The target is a DUF1257 domain-containing protein.

Target sequence: MSHFAGYEMKVDNLEYLKKALTEMGYSYKENTTITDWAHQTRQVKLAVVDKNGKLMALGFNEKQTAKGVSYEAVADWFMVPGGQRQFSDTVAQLHDKYRVLDICEENRWNVNAEDIVVNDKGEIEIMATQWS

Starting minibinder sequence: MKELEKLPISKEAIEKIKNYKKNPILIVIAGKFPDHKIIIVLAKGKEYKAFEIKGGNITKKKLKEIFEEIKKLLQ

Co-folded model of the target and the binder:
């Protein structure tokens, strides 16, 4: 019996997903197999690798929805630090951050690294100024 | 209270807005709260306009619409 459970993420961009994982201190492997606590396996588009280089029982698969491509997290959630909700919310928040940064750059709004902060509510605050 | 202080943004963000007197700024808030909302505040001098996107997953289309409106406001 597999301990893997799926969770449909509120993310739709693979590159923002990769950037979010990297900022969280993970790395990743594409198109590989992950293994749960009970040695059950699952194929994933993107597998999460921890800070020690160990492949986690956590990955993502593409899912077609009415609105297009979306990503489903597939994990043995007992093995994921912080649990499903905290991990998923953090990934989604950082994914949104990278989307905002890209649209700012496309519209010639500058964001310096020191102008991106996390406030005491855990929200990401970004200050942007016009290019010049 | 001015309308700015009632926005769901931090006190630090409010201070940044108040300190920028000549040039426009954007303050963007990406929430790690249950509803995953985005708040964008355009500030120019003593005036501001706020935009809110709810639902968590922010699309390029929605952001592009907001940035087109920002461009119009700044003409």

All structures and effects described here are a structural model's predictions, plausible but unverified by measurement.

In this model, A30I with H36R appears to leave the binder better at binding the target. On the binder's first strand, A30 only grazes the target, whereas I30 packs against target D96, K97, V100 and I124 and makes backbone hydrogen bonds to Q93 and I124. In the following loop, R36 replaces a loosely engaged histidine, forming a salt bridge with target D96 and hydrogen bonds to the backbone of M9 and K10. Either nonpolar burial or charge pairing could explain the gain. This mutant becomes the parent sequence.

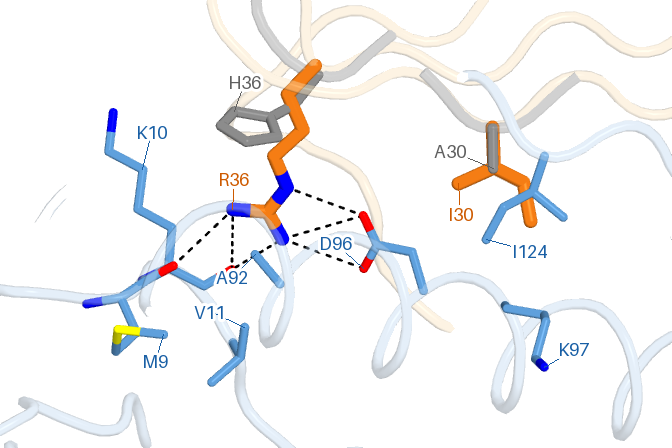
A30I and H36R, with old side chains in gray, new ones in orange, and target residues including K10, D96 and I124 in blue. These views use one predicted model apiece and draw its polar contacts as dashes; the text counts only contacts that most of the models share.

Taken together, I25V and L74F appear to disfavor binding in the model. On the first strand, V25 still rests on target M127. On the third helix, F74 keeps the leucine's contact with target W109 and adds Q130. These contacts do not explain the decline, and the parent sequence stays.

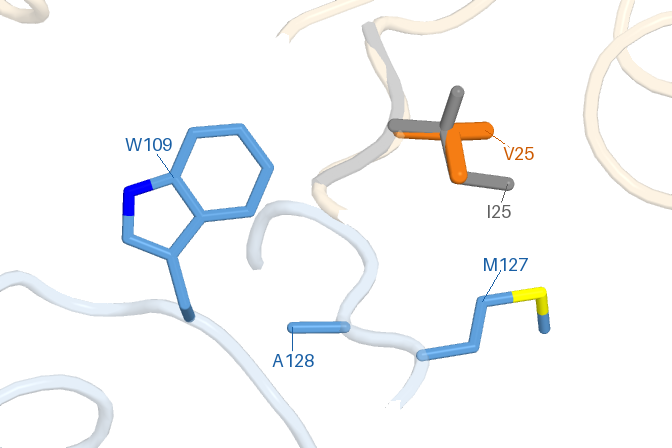
I25V beside target W109, M127 and A128.

The mutant carrying K32Y and L74G shows poorer predicted binding. In the loop, Y32 preserves the lysine's contacts with target D89, T90 and Q93 and adds a hydrogen bond to the Q86 backbone. G74, however, loses the leucine's packing on target W109. Glycine also tends to destabilize helices, making it the likelier cause. Neither mutation is kept.

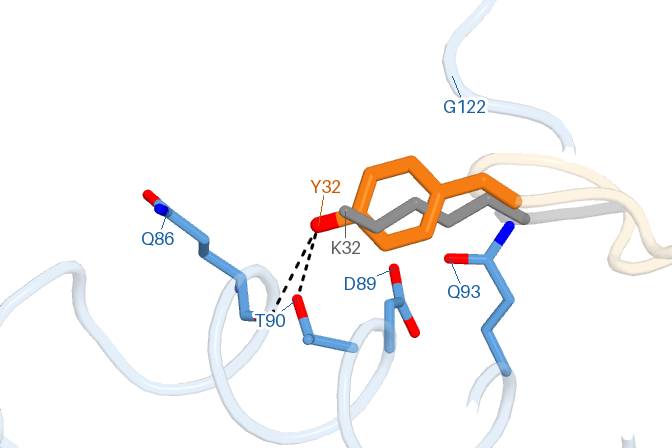
K32Y with target Q86, D89, T90 and Q93.

With L42T and K60R, the binder's modelled hold on the target is essentially unchanged. On the third helix, R60 makes the same salt bridge to target E106 as the lysine. On the second strand, T42 gives up the leucine's contact with target W109, but binder I25 now reaches that ring, perhaps compensating. The parent sequence is retained.

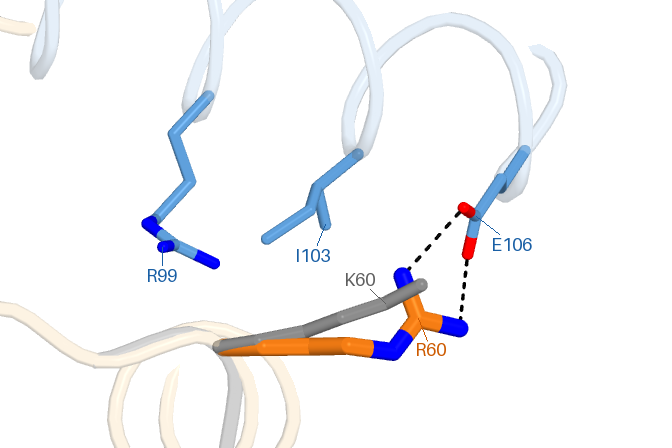
K60R near target R99, I103 and E106.

After I27V, R36H and T59S, the computed affinity for the target is about the same. The shorter V27 loses target M127, and S59 drops a marginal loop contact with target R99. H36 hydrogen-bonds to target D96 in place of the arginine's wider network. Tolerance of this reversion hints that I30 supplies much of the earlier gain. None of the mutations is carried forward.

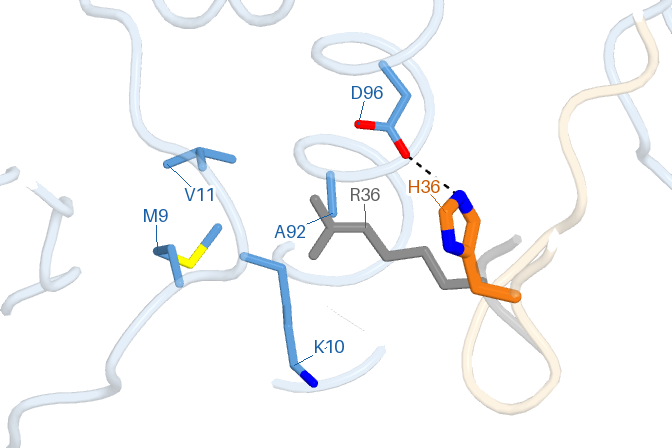
R36H with target M9, K10, A92 and D96.

Per the model, combining I25E, K32Y and I58M probably impairs recognition of the target severely. E25 makes a backbone hydrogen bond with target A128 but loses the isoleucine's packing on M127. Y32 keeps target Q93 while losing D89 and T90, and M58 lies against target D96 as I58 does. A charge on a nonpolar patch is a plausible cost, though inseparable here from the loop's losses. The mutant is dropped.

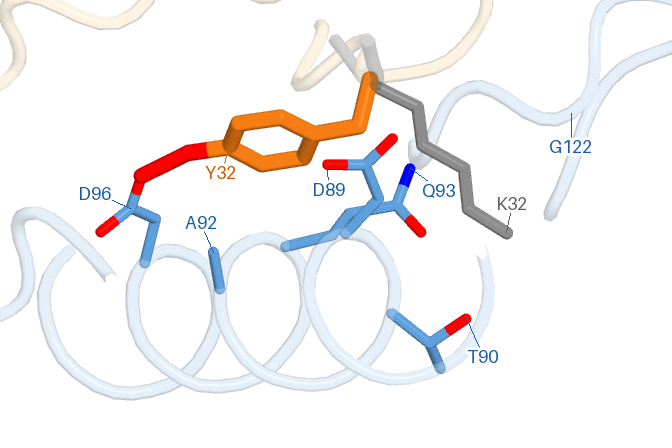
K32Y among target D89, T90, Q93 and D96.

In this model, I27F with R36N appears to leave the binder no better or worse at binding. The larger F27 spans target E125 as well as M127, while binder S10 loses its hydrogen bond to target E125. N36 merely brushes target K10 and has no salt bridge to D96, again suggesting that the arginine is dispensable. The parent sequence stands.

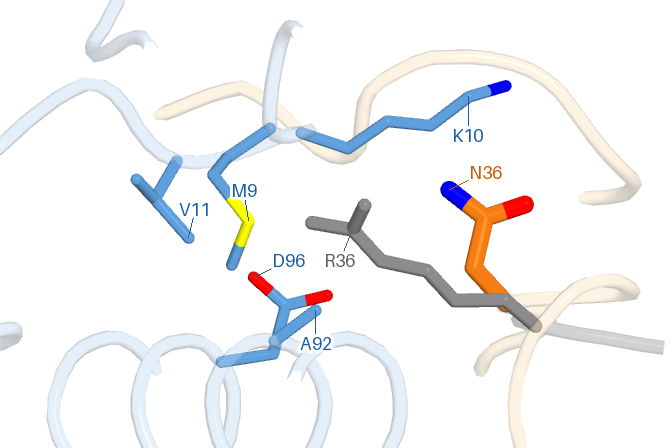
R36N near target M9, K10 and D96.

Taken as a pair, Y20L and I29L appear binding-neutral in the prediction. L20 loses the tyrosine's loop contact with target T129, while L29 lies against target E123 and E125 just as the isoleucine does. The T129 contact therefore seems to matter little here. Neither mutation is adopted.

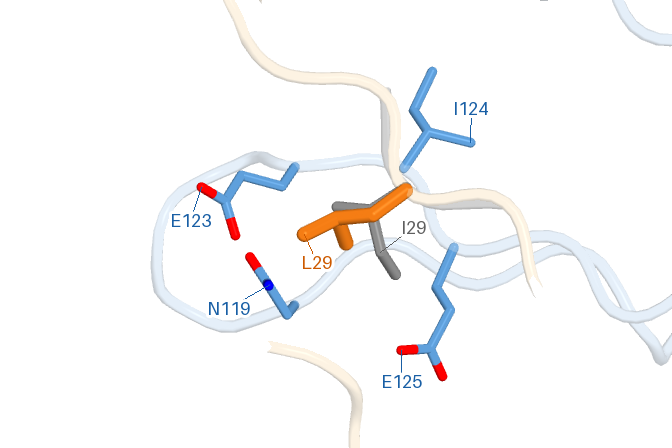
I29L beside target E123, I124 and E125.

The mutant with I58R and K60R shows roughly unchanged binding in the model. Loop residue 58 moves from target D96 to K67, and binder I38 picks up the contact with target D96. R60 keeps the salt bridge to target E106 but sits close to the like-charged R99. Gains and costs may cancel, and the parent sequence remains.

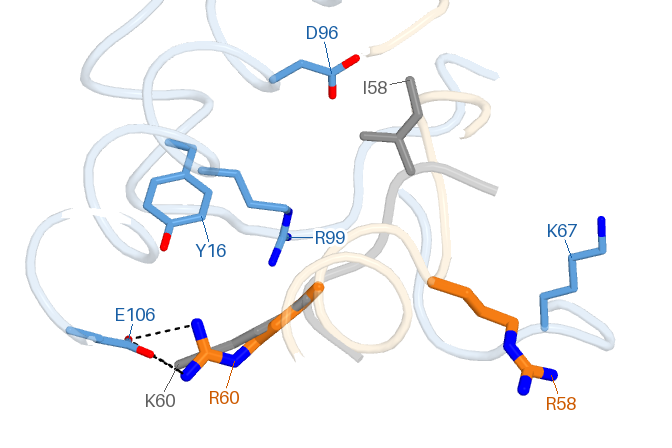
K60R and I58R with target K67, D96, R99 and E106.

With L26S, I27F and F33L, the predicted hold on the target stays about the same. S26 retains both the contact with target W109 and the backbone hydrogen bond to A128, a strand pairing that needs no particular side chain. F27 again adds target E125, and L33 rests on target D89 as the phenylalanine does. This preserved arrangement may explain the tolerance. The mutations are not kept.

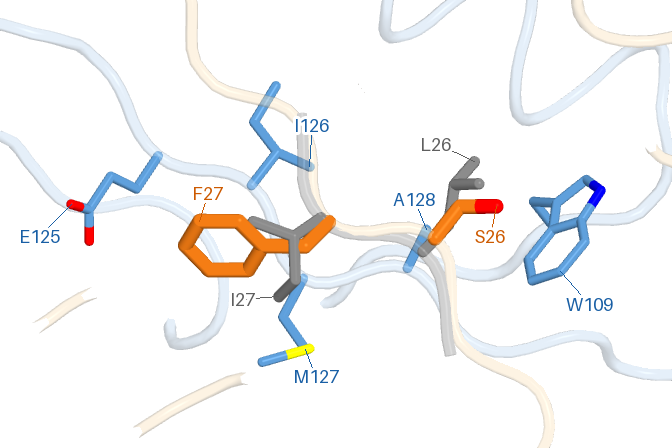
L26S and I27F along target W109, E125, M127 and A128.

After K32Y and K64Q, the expected affinity is much the same. Y32 shifts from target D89 and T90 to hydrogen-bond with D96 and the A92 backbone, while binder R36 loses several contacts. Helix position 64 only skims target I103 and E106 with either residue. Tolerance of K32Y here casts suspicion on its partners in the earlier mutants, although its placement varies. The parent sequence is unchanged.

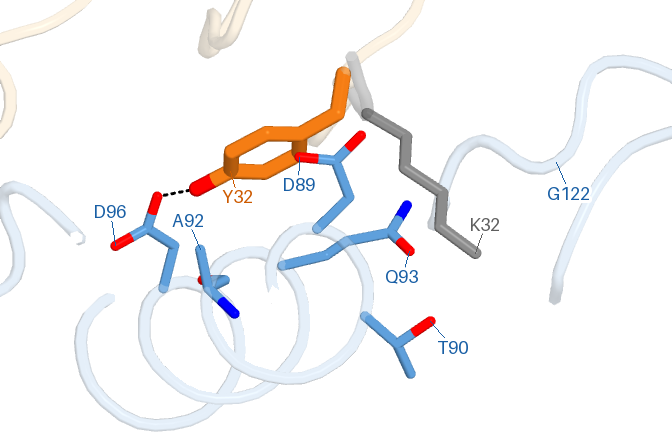
K32Y with target T90, A92, Q93 and D96.

Per the model, the set I27V, I30N and F67L probably impairs target recognition. Polar N30 touches only target E123, abandoning the isoleucine's site among D96, K97, V100 and I124. On the third helix, L67 keeps target I103 and W109 but loses the ring's reach to C104 and N107. V27 trades target M127 for V100 and pairs with the I126 backbone, suggesting that the strand slips in register. Since I27V is tolerated in another mutant, the other mutations are the stronger suspects. All are discarded.

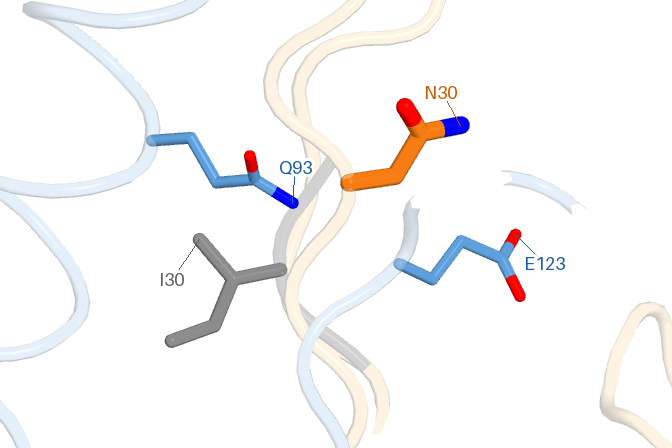
I30N near target Q93 and E123, with the old binder laid onto the new pose.

In this model, I29P with G56D appears to make the binder better at binding the target. Loop residue G56 hardly meets target K10, whereas D56 forms a salt bridge with it. P29 has less contact with target E123 and E125 than the isoleucine, and binder I38 gains packing on target V100. The new charge pair may help, as may withdrawing a nonpolar side chain from between acidic residues. This mutant becomes the parent sequence.

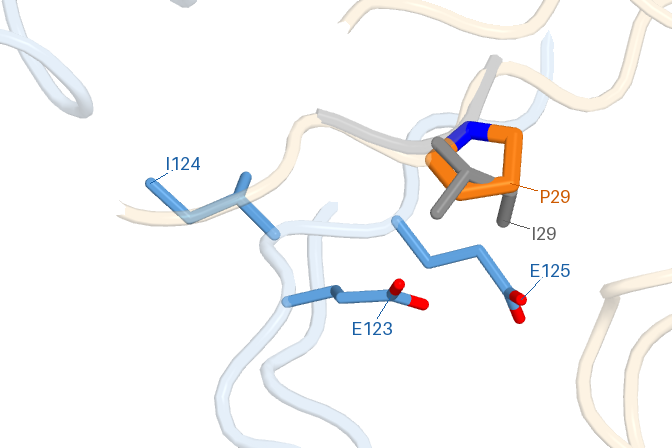
I29P alongside target E123, I124 and E125.

Taken together, I9F, I25V and F67P appear to disfavor binding strongly in the model. In the parent sequence, loop residue I9 grazes target E125, I25 meets target M127, and F67 covers target I103, C104, N107 and W109. The mutant cannot be placed reliably on the target, so its contacts are unknown. Proline plausibly disrupts the third helix while removing an aromatic anchor. The mutations are rejected.

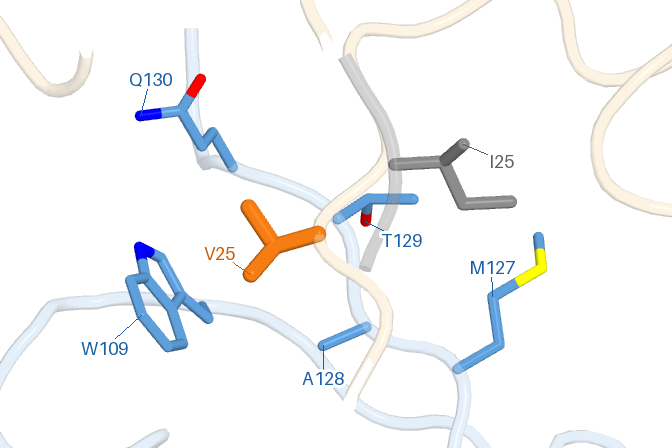
I25V with target W109, M127, A128 and T129.

The mutant combining K32R, F33P and K60E shows better predicted binding. R32 keeps the lysine's packing on target D89, T90 and Q93 and adds hydrogen bonds to T90 and Q93. P33 touches target A92 as well as D89 and may stiffen the loop. E60 turns the salt bridge with target E106 into a like-charge encounter, so the gain more plausibly comes from the loop. These mutations all enter the parent sequence.

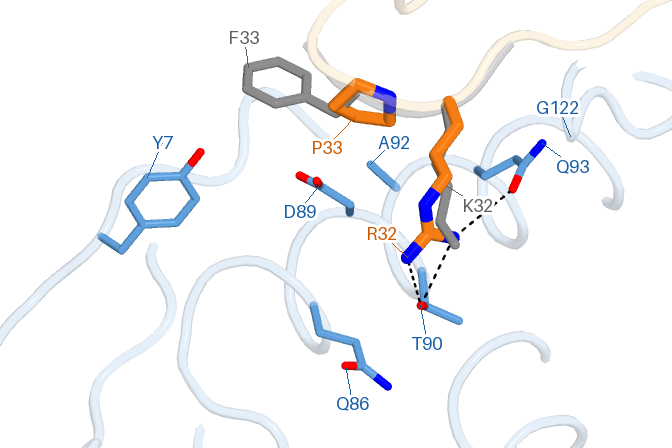
K32R and F33P against target D89, T90, A92 and Q93.

With Y20L and L26F, the computed hold on the target loosens. L20 loses the tyrosine's packing on target M127 and scarcely reaches T129. F26 keeps its backbone pairing and adds packing on target C104 and A128, but binder F67 loses target W109 and binder I25 loses target M127. As Y20L is tolerated in an earlier background, crowding by F26 is a reasonable but unproven explanation. The parent sequence is kept.

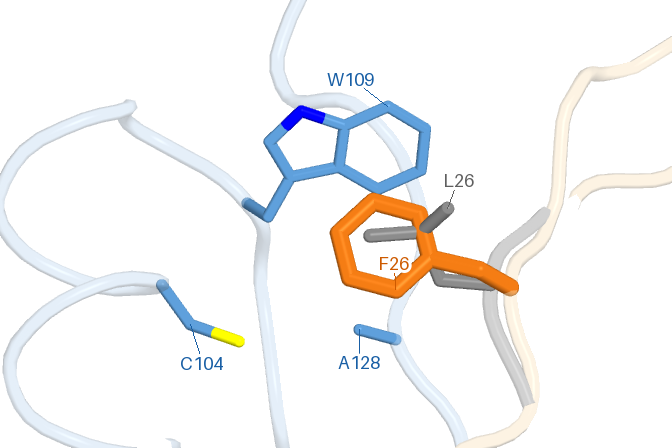
L26F beside target C104, W109 and A128.

The best design overall carries I29P, A30I, K32R, F33P, H36R, G56D and K60E. It is predicted to bind far better than the starting sequence, with a confidently modelled interface.

Final sequence: MKELEKLPISKEAIEKIKNYKKNPILIVPIGRPPDRKIIIVLAKGKEYKAFEIKGDNITEKKLKEIFEEIKKLLQ

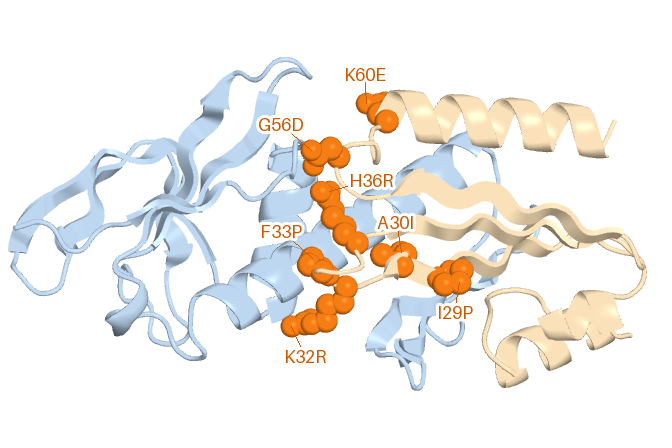
The final complex, with the target pale blue, the binder pale orange and side chains that differ from the start as orange spheres.

The predictions favor a binder whose first strand pairs with the target's strand, through backbone hydrogen bonds from binder L26, V28 and I30 to target A128, I126 and I124. Position 30 suits a branched nonpolar side chain that reaches target V100, while nonpolar residues at binder positions 25 and 27 cover target M127. On the third helix, the favored residues are an aromatic F67 against target I103, C104, N107 and W109, and an aliphatic L74 against that same tryptophan.

Around this core, the model favors a hydrogen-bonding arginine at binder position 32 with proline at 33, facing the target helix from D89 to Q93. It also favors an acidic residue at binder position 56 near target K10, together with proline at binder position 29. Binder positions 36 and 60 appear more forgiving, despite the salt bridges they can form.

The changes to avoid, judging from mutants with poorer predicted binding, are a charge at binder position 25, extra bulk at 26, a polar residue at 30, loss of the ring at 67, and proline or glycine at the third helix's contact positions. Every mutant combines mutations, so each preference for a single position remains an inference.